A nanobody against a DUF7668 domain

The binder covered a patch of helices, strands and loops on a DUF7668 domain-containing protein from Pseudonocardiaceae, a surface that mixed hydrophobic side chains with polar and charged ones.

Target sequence: MIPPEAVNAVQGAVALLADGDYTALQNLTQGRRFSADEIATAVREYGHKLVWPPAEALHDPDVPATERMVDGRRHIEVEFRLWTEDEGQSKFTITLILTEVLERVFGVEIATLGPA

Starting nanobody: QVQLVESGGGSVQAGGSLRLSCAASGNTSNIYVLGWFRQAPGKEREGVAALFLDDGKTYYADSVKGRFTVSLDNAKNTVYLQMNSLKPEDTALYYCAAYKYNTRSGYSPPAVLLYWGQGTQVTVSA

Here is the predicted structure of the unmutated complex.
């Protein structure tokens, strides 16, 4: 389950991806691991039109979310199945790493993006 | 569509003070956090201070509490970081960041966008 304090960041990343705003997503993640072009390529290669998830998907208790302490900072790794127009919940998965850089302030990084 | 421009960096001796400024421009509506981050060479970027615009609460990294103060000038759309009692360990590239709700969403809670400035260098000599 995505921790409540992290839902807005996960929703923000997923919404930018579904809207095709890869430059904004690259800015959100500071270009760490994935550039806008790499994100665009992964989406294009999957070949289905991404859509915003239903709101309840962000509160689904079955969404894998793992907390770890790394170098004294809280990390939350979330595996979120993306939604497409024709599939609904798809096998196209984004793994996000959220780092609590100050109390309740998270940085966002894409760890993986592709079909599971 | 938010541009953040930092200024006020420079060199100072230990014990000195600097004030950093971050001017926000563009579509600044629905910004809910303005924050300061820093990155020393060979280290990961770390959070320094944040100001929540909805309730005015501030948060600080333990290493800067009591020495640094974040504040906002609403008239100028400018967030400041007052840095007192500077130490060599404060040497870093300092970045401004803005967290903004995406109002294009029909979702509750709204999606979040994050914007970064280009950074301003602070160097503290022993």

Residues are numbered sequentially along each chain, not by an antibody scheme, and every substitution is in the binder. All structures and outcomes here were computed, and none was checked by experiment. The starting design served as the first running best.

1. For binding to the target, Val112Gly was predicted to be detrimental. Val112, in CDR3, had packed against the target's helical Asn8, and with glycine the binder could not be placed reliably. Removing the side chain may have cost both packing and loop stiffness.

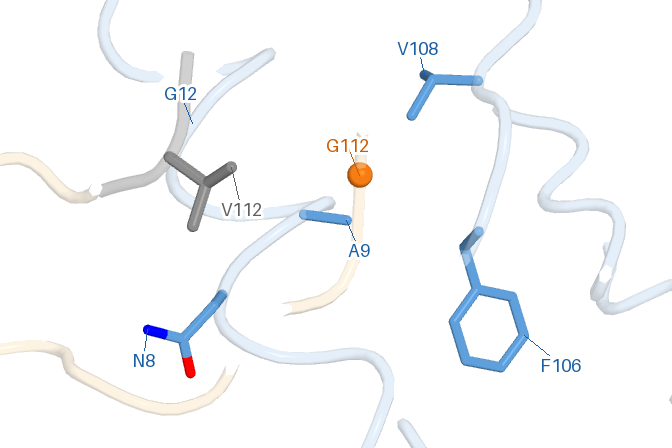
Val112Gly laid onto the earlier pose near target Asn8, Ala9 and Gly12, with the old side chain gray, the new residue orange and the target blue. The close-ups each come from a single predicted structure, whose polar contacts are dashed; the text follows the consensus of the predictions, so the two can differ.

2. When Arg104Tyr/Tyr115Gln was introduced into the running best, predicted binding was essentially unchanged. In CDR3, the binder's Arg104 had formed a salt bridge with target Asp19; tyrosine hydrogen-bonded to it instead and packed against it and target Trp52, perhaps an even trade. Position 115 went from grazing target Asn27 to having no steady contact. Neither substitution was kept.

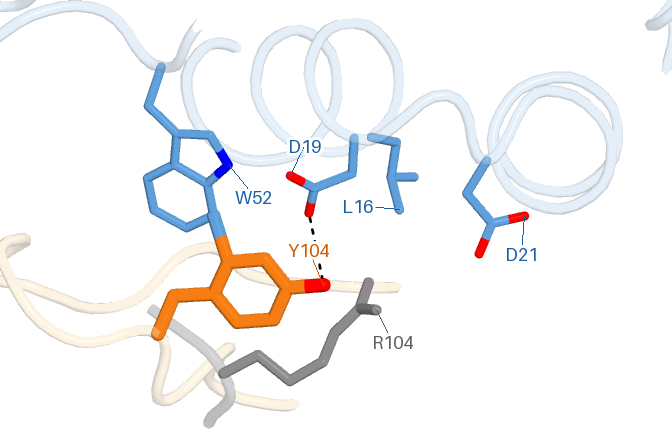
Arg104Tyr beside target Leu16, Asp19, Asp21 and Trp52.

3. Bearing Val112Gly/Tyr115Trp, the binder was expected to bind less strongly. The original residues had rested on target Asn8 and brushed Asn27, respectively, and the variant had no dependable pose. Glycine had already been costly alone, so the tryptophan need not have been at fault.

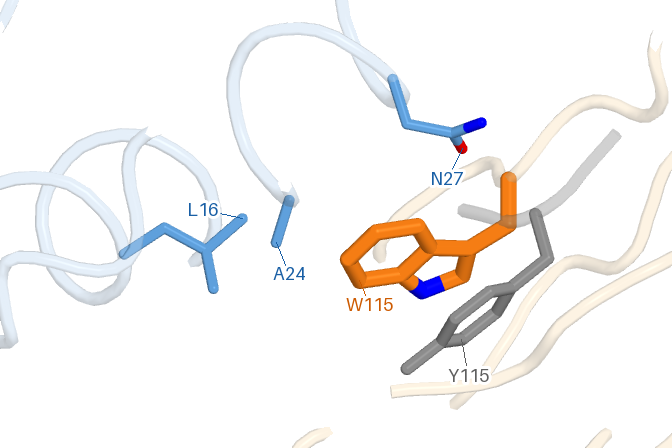
Tyr115Trp near target Leu16, Ala24 and Asn27.

4. Under Val112Ser/Leu113Val, modelled affinity moved downward. These CDR3 neighbors had packed on target Asn8 and Leu16, and the new binding position was uncertain. Both side chains shrank, so either might have stopped short of its partner.

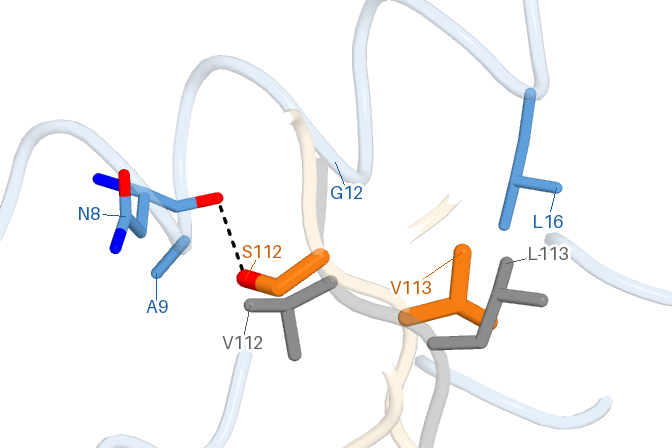
Val112Ser/Leu113Val with target Asn8, Ala9, Gly12 and Leu16.

5. Tyr99Phe/Leu114Arg seemed to diminish predicted affinity. In CDR3, Tyr99 had packed on target Val105 and hydrogen-bonded to the backbone of Phe106, while Leu114 lay against target Leu28. No reliable complex emerged. The missing hydroxyl or the charge at a hydrophobic contact could have been responsible.

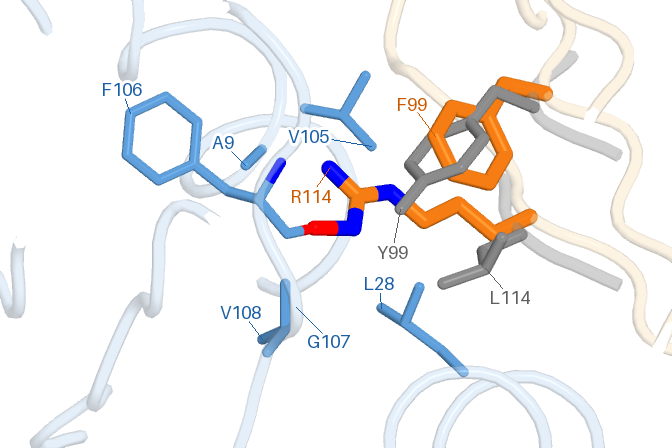
Tyr99Phe/Leu114Arg with target Leu28, Val105 and Phe106.

6. Phe52Val/Tyr107Val was computed to be detrimental to binding, and left the pose uncertain. Phe52 in CDR2 had covered target Val105. Tyr107 in CDR3 had packed on target Gln11, Trp52 and Ala55 and hydrogen-bonded to the backbone of Pro53. Valine probably lacked the reach of these rings, though the two losses could not be separated.

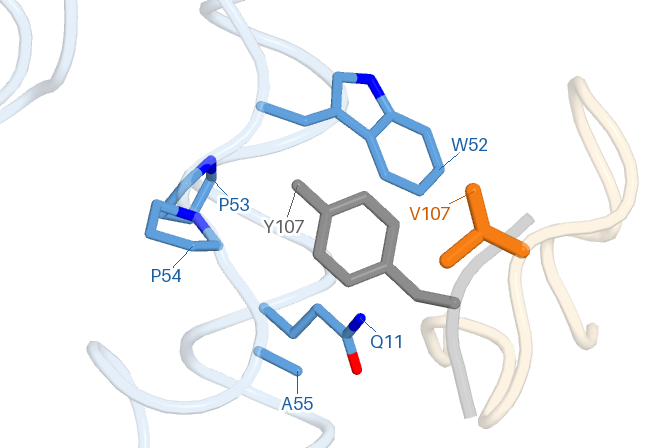
Tyr107Val among target Gln11, Trp52, Pro53 and Ala55.

7. With Leu114His/Tyr115Lys introduced, modelled binding was weakened and the binder had no trustworthy placement. Leu114 had packed on target Leu28, whereas Tyr115 had hardly met Asn27. That made a polar ring against the target's leucine the likelier culprit.

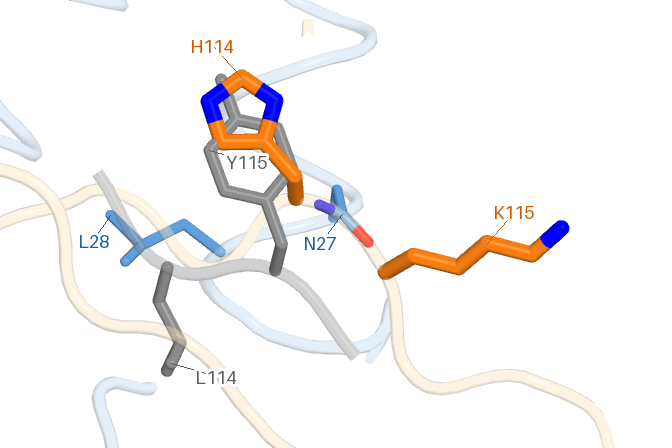
Leu114His/Tyr115Lys laid onto the earlier pose beside target Asn27 and Leu28.

8. Carrying Ala50Leu/Leu113Ile, the binder was predicted to bind less strongly, with no clear pose. Ala50 in CDR2 had lightly touched target Leu102 and Val105, and Leu113 had packed on target Leu16. Leucine may have crowded the first site, or isoleucine's different branching may have spoiled the second.

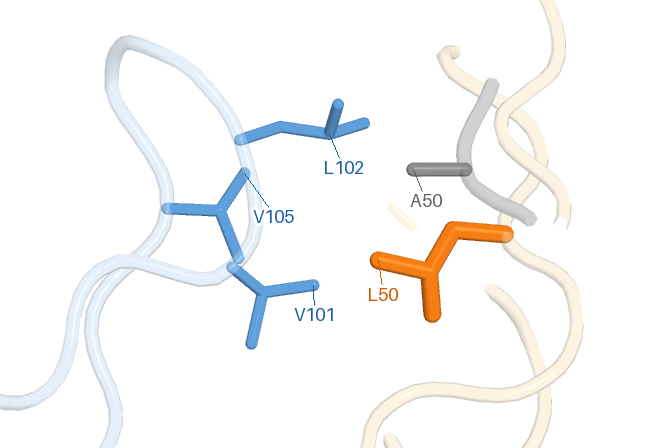
Ala50Leu facing target Val101, Leu102 and Val105.

9. Under Leu114Phe, computed affinity hardly moved. Phenylalanine packed on target Leu28 as leucine had, and framework Phe37 gained a contact with target Val105. The site apparently accepted a larger hydrophobic group without rewarding it, and the starting design remained the running best.

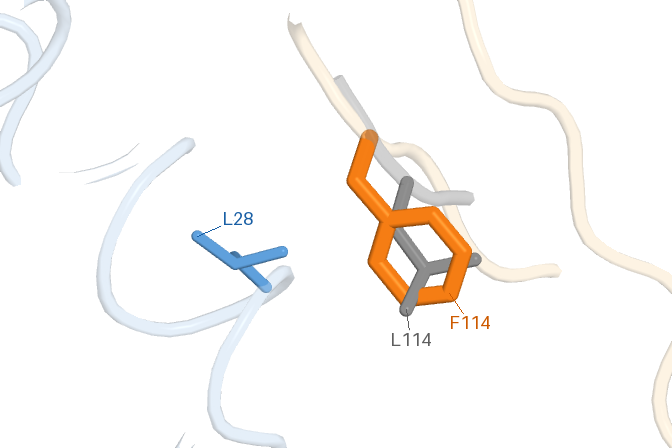
Leu114Phe against target Leu28.

10. Val112Thr seemed to enhance predicted affinity, and the variant became the running best. Valine had packed on target Asn8, whereas threonine only grazed Asn8, Ala9 and Gly12, so the contacts did not explain the gain. Unlike glycine or serine, threonine kept valine's branched shape, which may be why it was accommodated.

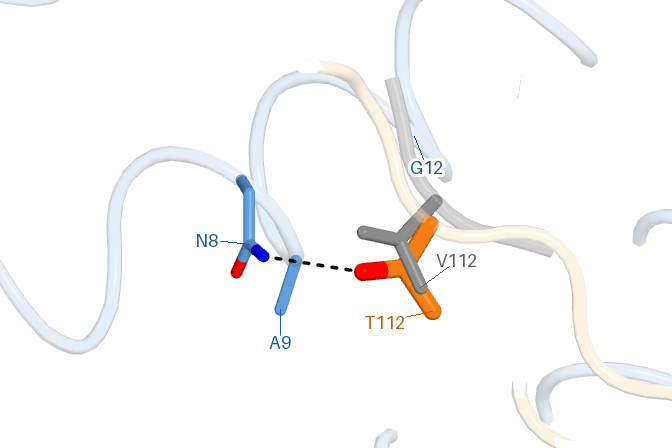
Val112Thr beside target Asn8, Ala9 and Gly12.

11. For binding to the target, Tyr59Asp/Ala111Pro was predicted to be beneficial, and both were carried forward. In CDR3, proline kept alanine's packing on target Gln11 and added Trp52, possibly stiffening the loop too. In CDR2, Tyr59 had packed on target Glu103 and Arg104 and hydrogen-bonded to the latter; aspartate instead put a like charge near Glu103. The binder's Asp54 and Asp55 also lost salt bridges to target Arg104. In the framework, Gln39 and Glu44 gained hydrogen bonds to target Arg32 and His75, while Arg45 came near the similarly charged Arg32. Proline looked the likelier source of the gain, but this variant could not establish that.

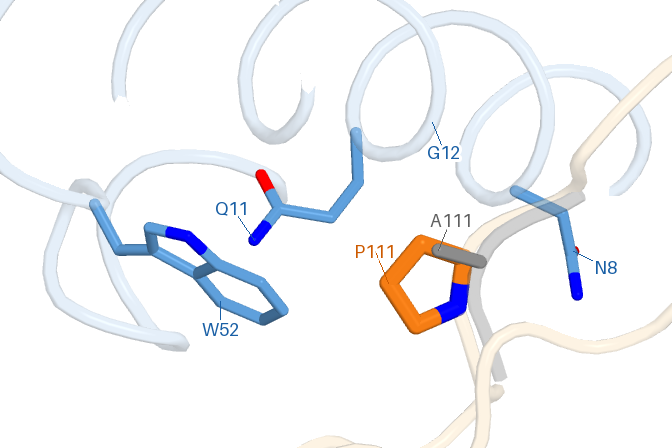
Ala111Pro with target Asn8, Gln11, Gly12 and Trp52.

12. When Asp55Ser was introduced into the running best, predicted binding was greatly weakened and the pose became unreliable. This CDR2 aspartate had no steady target contact at that stage, so the contacts offered no explanation. Its charge may still have helped at a distance, near target Arg104.

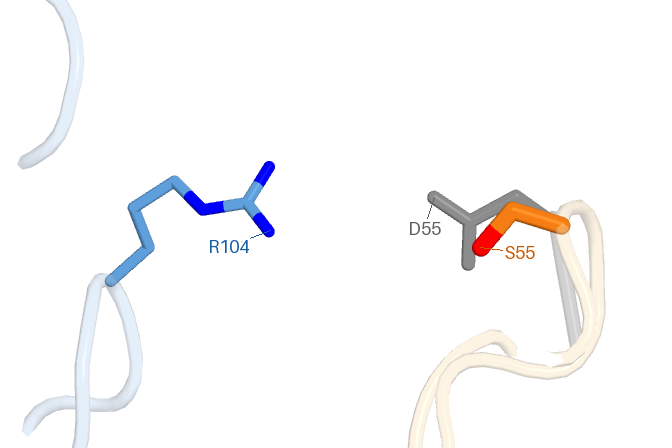
Asp55Ser near target Arg104.

13. Bearing Tyr99Arg/Pro109Thr, the binder was expected to bind far less strongly and could not be docked with confidence. Tyr99 had packed on target Val105 and Phe106 and hydrogen-bonded to the latter's backbone; Pro109 in CDR3 had only skimmed target Asn8. A charge on that hydrophobic patch or a looser loop could have done the damage.

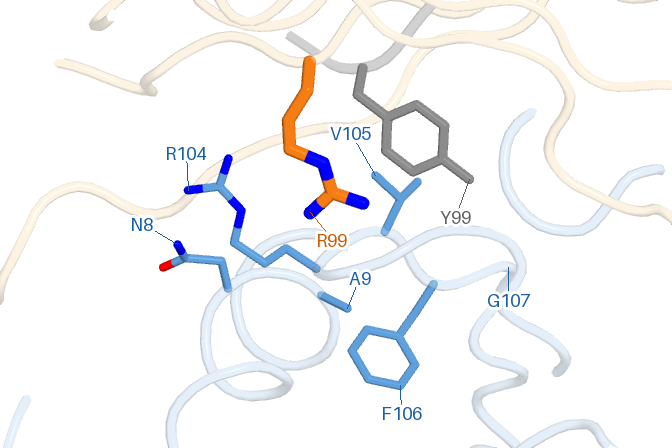
Tyr99Arg near target Arg104, Val105, Phe106 and Gly107.

14. Under Asp59Tyr/Thr112Val, modelled affinity moved sharply upward, giving a new running best. Both substitutions restored starting residues. Tyrosine removed the like-charge pairing with target Glu103, packed on Glu103 and Arg104, and hydrogen-bonded to Arg104. Valine kept threonine's packing and backbone hydrogen bond with target Asn8 and added packing on Ala9 and Leu28. Elsewhere, the binder's Asp55 and Glu44 regained salt bridges to target Arg104 and Arg32, and Tyr32 in CDR1 hydrogen-bonded to Asn8. The framework hydrogen bonds and like-charge pairing gained in variant 11 disappeared. Neither reversal could be credited alone.

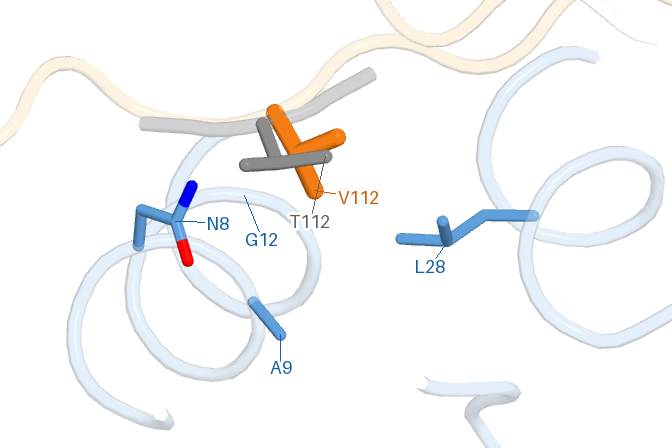
Thr112Val with target Asn8, Ala9, Gly12 and Leu28.

15. Tyr101Gln/Tyr107Ser seemed to diminish predicted affinity greatly. At CDR3 position 101, both residues just brushed target Asn8. Tyr107, however, had packed on target Gln11, Trp52, Ala55 and Leu58 and bonded to the Pro53 backbone, and serine held none of this, making it the likelier cause. The binder's Tyr32 lost its bond to Asn8 and Pro109 left Val7 and Asn8, although Pro111 picked up target Ala15.

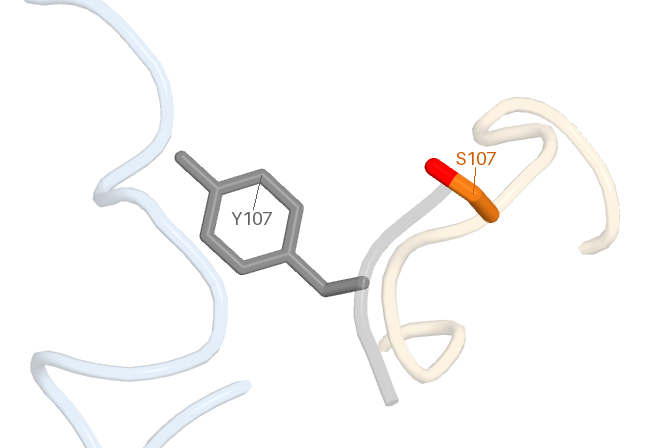
Tyr107Ser, with the old binder laid onto the new pose and no target residue close enough to draw.

16. Ala50Glu/Tyr107Lys was computed to be highly detrimental to binding, with no credible pose. Glutamate brought a charge to where alanine had grazed target Leu102 and Val105. Lysine replaced the flat ring that had lain against target Trp52 and its neighbors. Either could have been a poor match for such nonpolar surroundings.

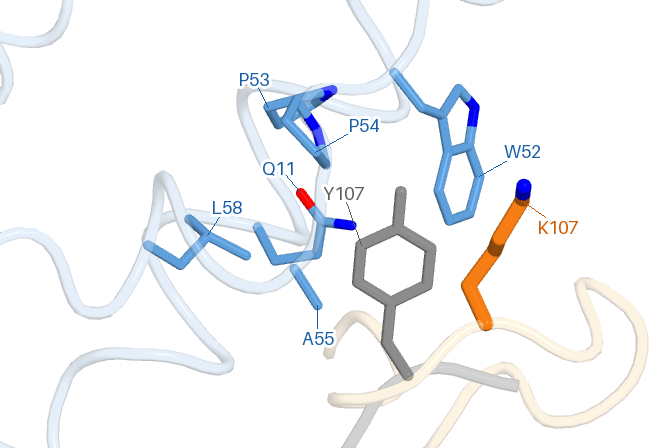
Tyr107Lys among target Gln11, Trp52, Pro53, Ala55 and Leu58.

17. Once Ala50Trp/Pro109Gly was introduced, modelled binding was much weaker and the binder's position was in doubt. Tryptophan may have been too bulky for alanine's place beside target Leu102 and Val105. Glycine also removed the proline ring that had packed on target Val7 and Asn8, perhaps loosening CDR3.

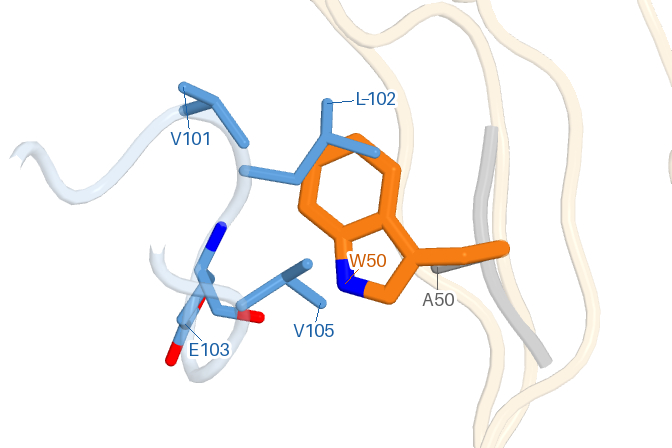
Ala50Trp laid onto the earlier pose near target Val101, Leu102, Glu103 and Val105.

18. With Tyr107Gly/Val112Thr, the binder was predicted to bind far less strongly, and no reliable pose was found. Glycine removed the side chain lodged against target Gln11, Trp52, Ala55 and Leu58, while threonine replaced the valine on Asn8, Ala9 and Leu28. Since threonine had helped in an earlier background, losing the tyrosine was the more plausible cause.

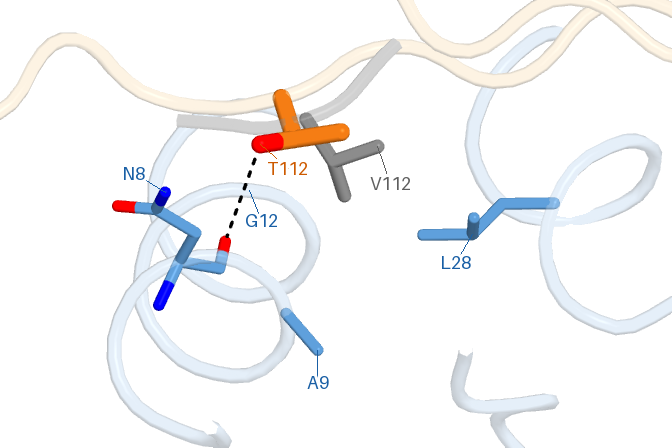
Val112Thr near target Asn8, Ala9, Gly12 and Leu28.

The best design overall was variant 14, with a confidently modelled interface and far stronger predicted binding than the start. It differed from the start only by Ala111Pro, which isolated that substitution's benefit.

Final nanobody: QVQLVESGGGSVQAGGSLRLSCAASGNTSNIYVLGWFRQAPGKEREGVAALFLDDGKTYYADSVKGRFTVSLDNAKNTVYLQMNSLKPEDTALYYCAAYKYNTRSGYSPPPVLLYWGQGTQVTVSA

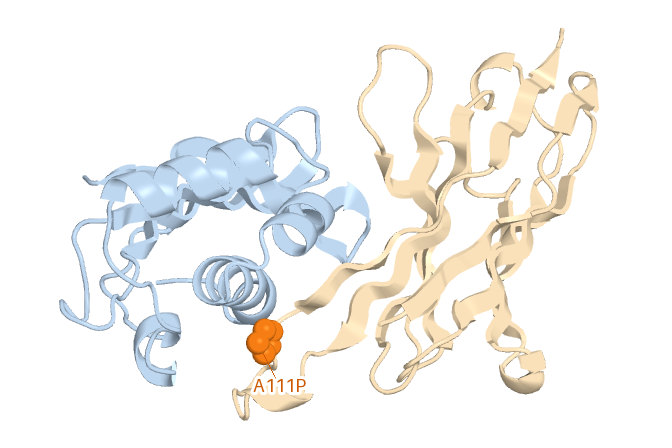
The final complex, with the target pale blue, the binder pale orange and the side chain that differs from the start shown as orange spheres.

The predictions favored a binder whose CDR3 packed closely on the target's helices and Trp52. That meant proline at 111 against Gln11 and Trp52, tyrosine at 107 reaching the Pro53 backbone, a small branched residue at 112 on Asn8, leucine at 113 on Leu16, and leucine or phenylalanine at 114 on Leu28. Around target residues 103 to 106, they favored the binder's aromatic Phe52, Tyr59 and Tyr99, a small Ala50, and an acidic Asp55 facing Arg104. Binder positions 104 and 115 appeared more forgiving.

The predictions argued against glycine at 112 and serine at 55. Less certainly, because these changes came in pairs, they disfavored replacing Tyr99, Tyr107 or Pro109, enlarging Ala50, putting a polar or charged group against target Leu28, and placing an acid beside target Glu103.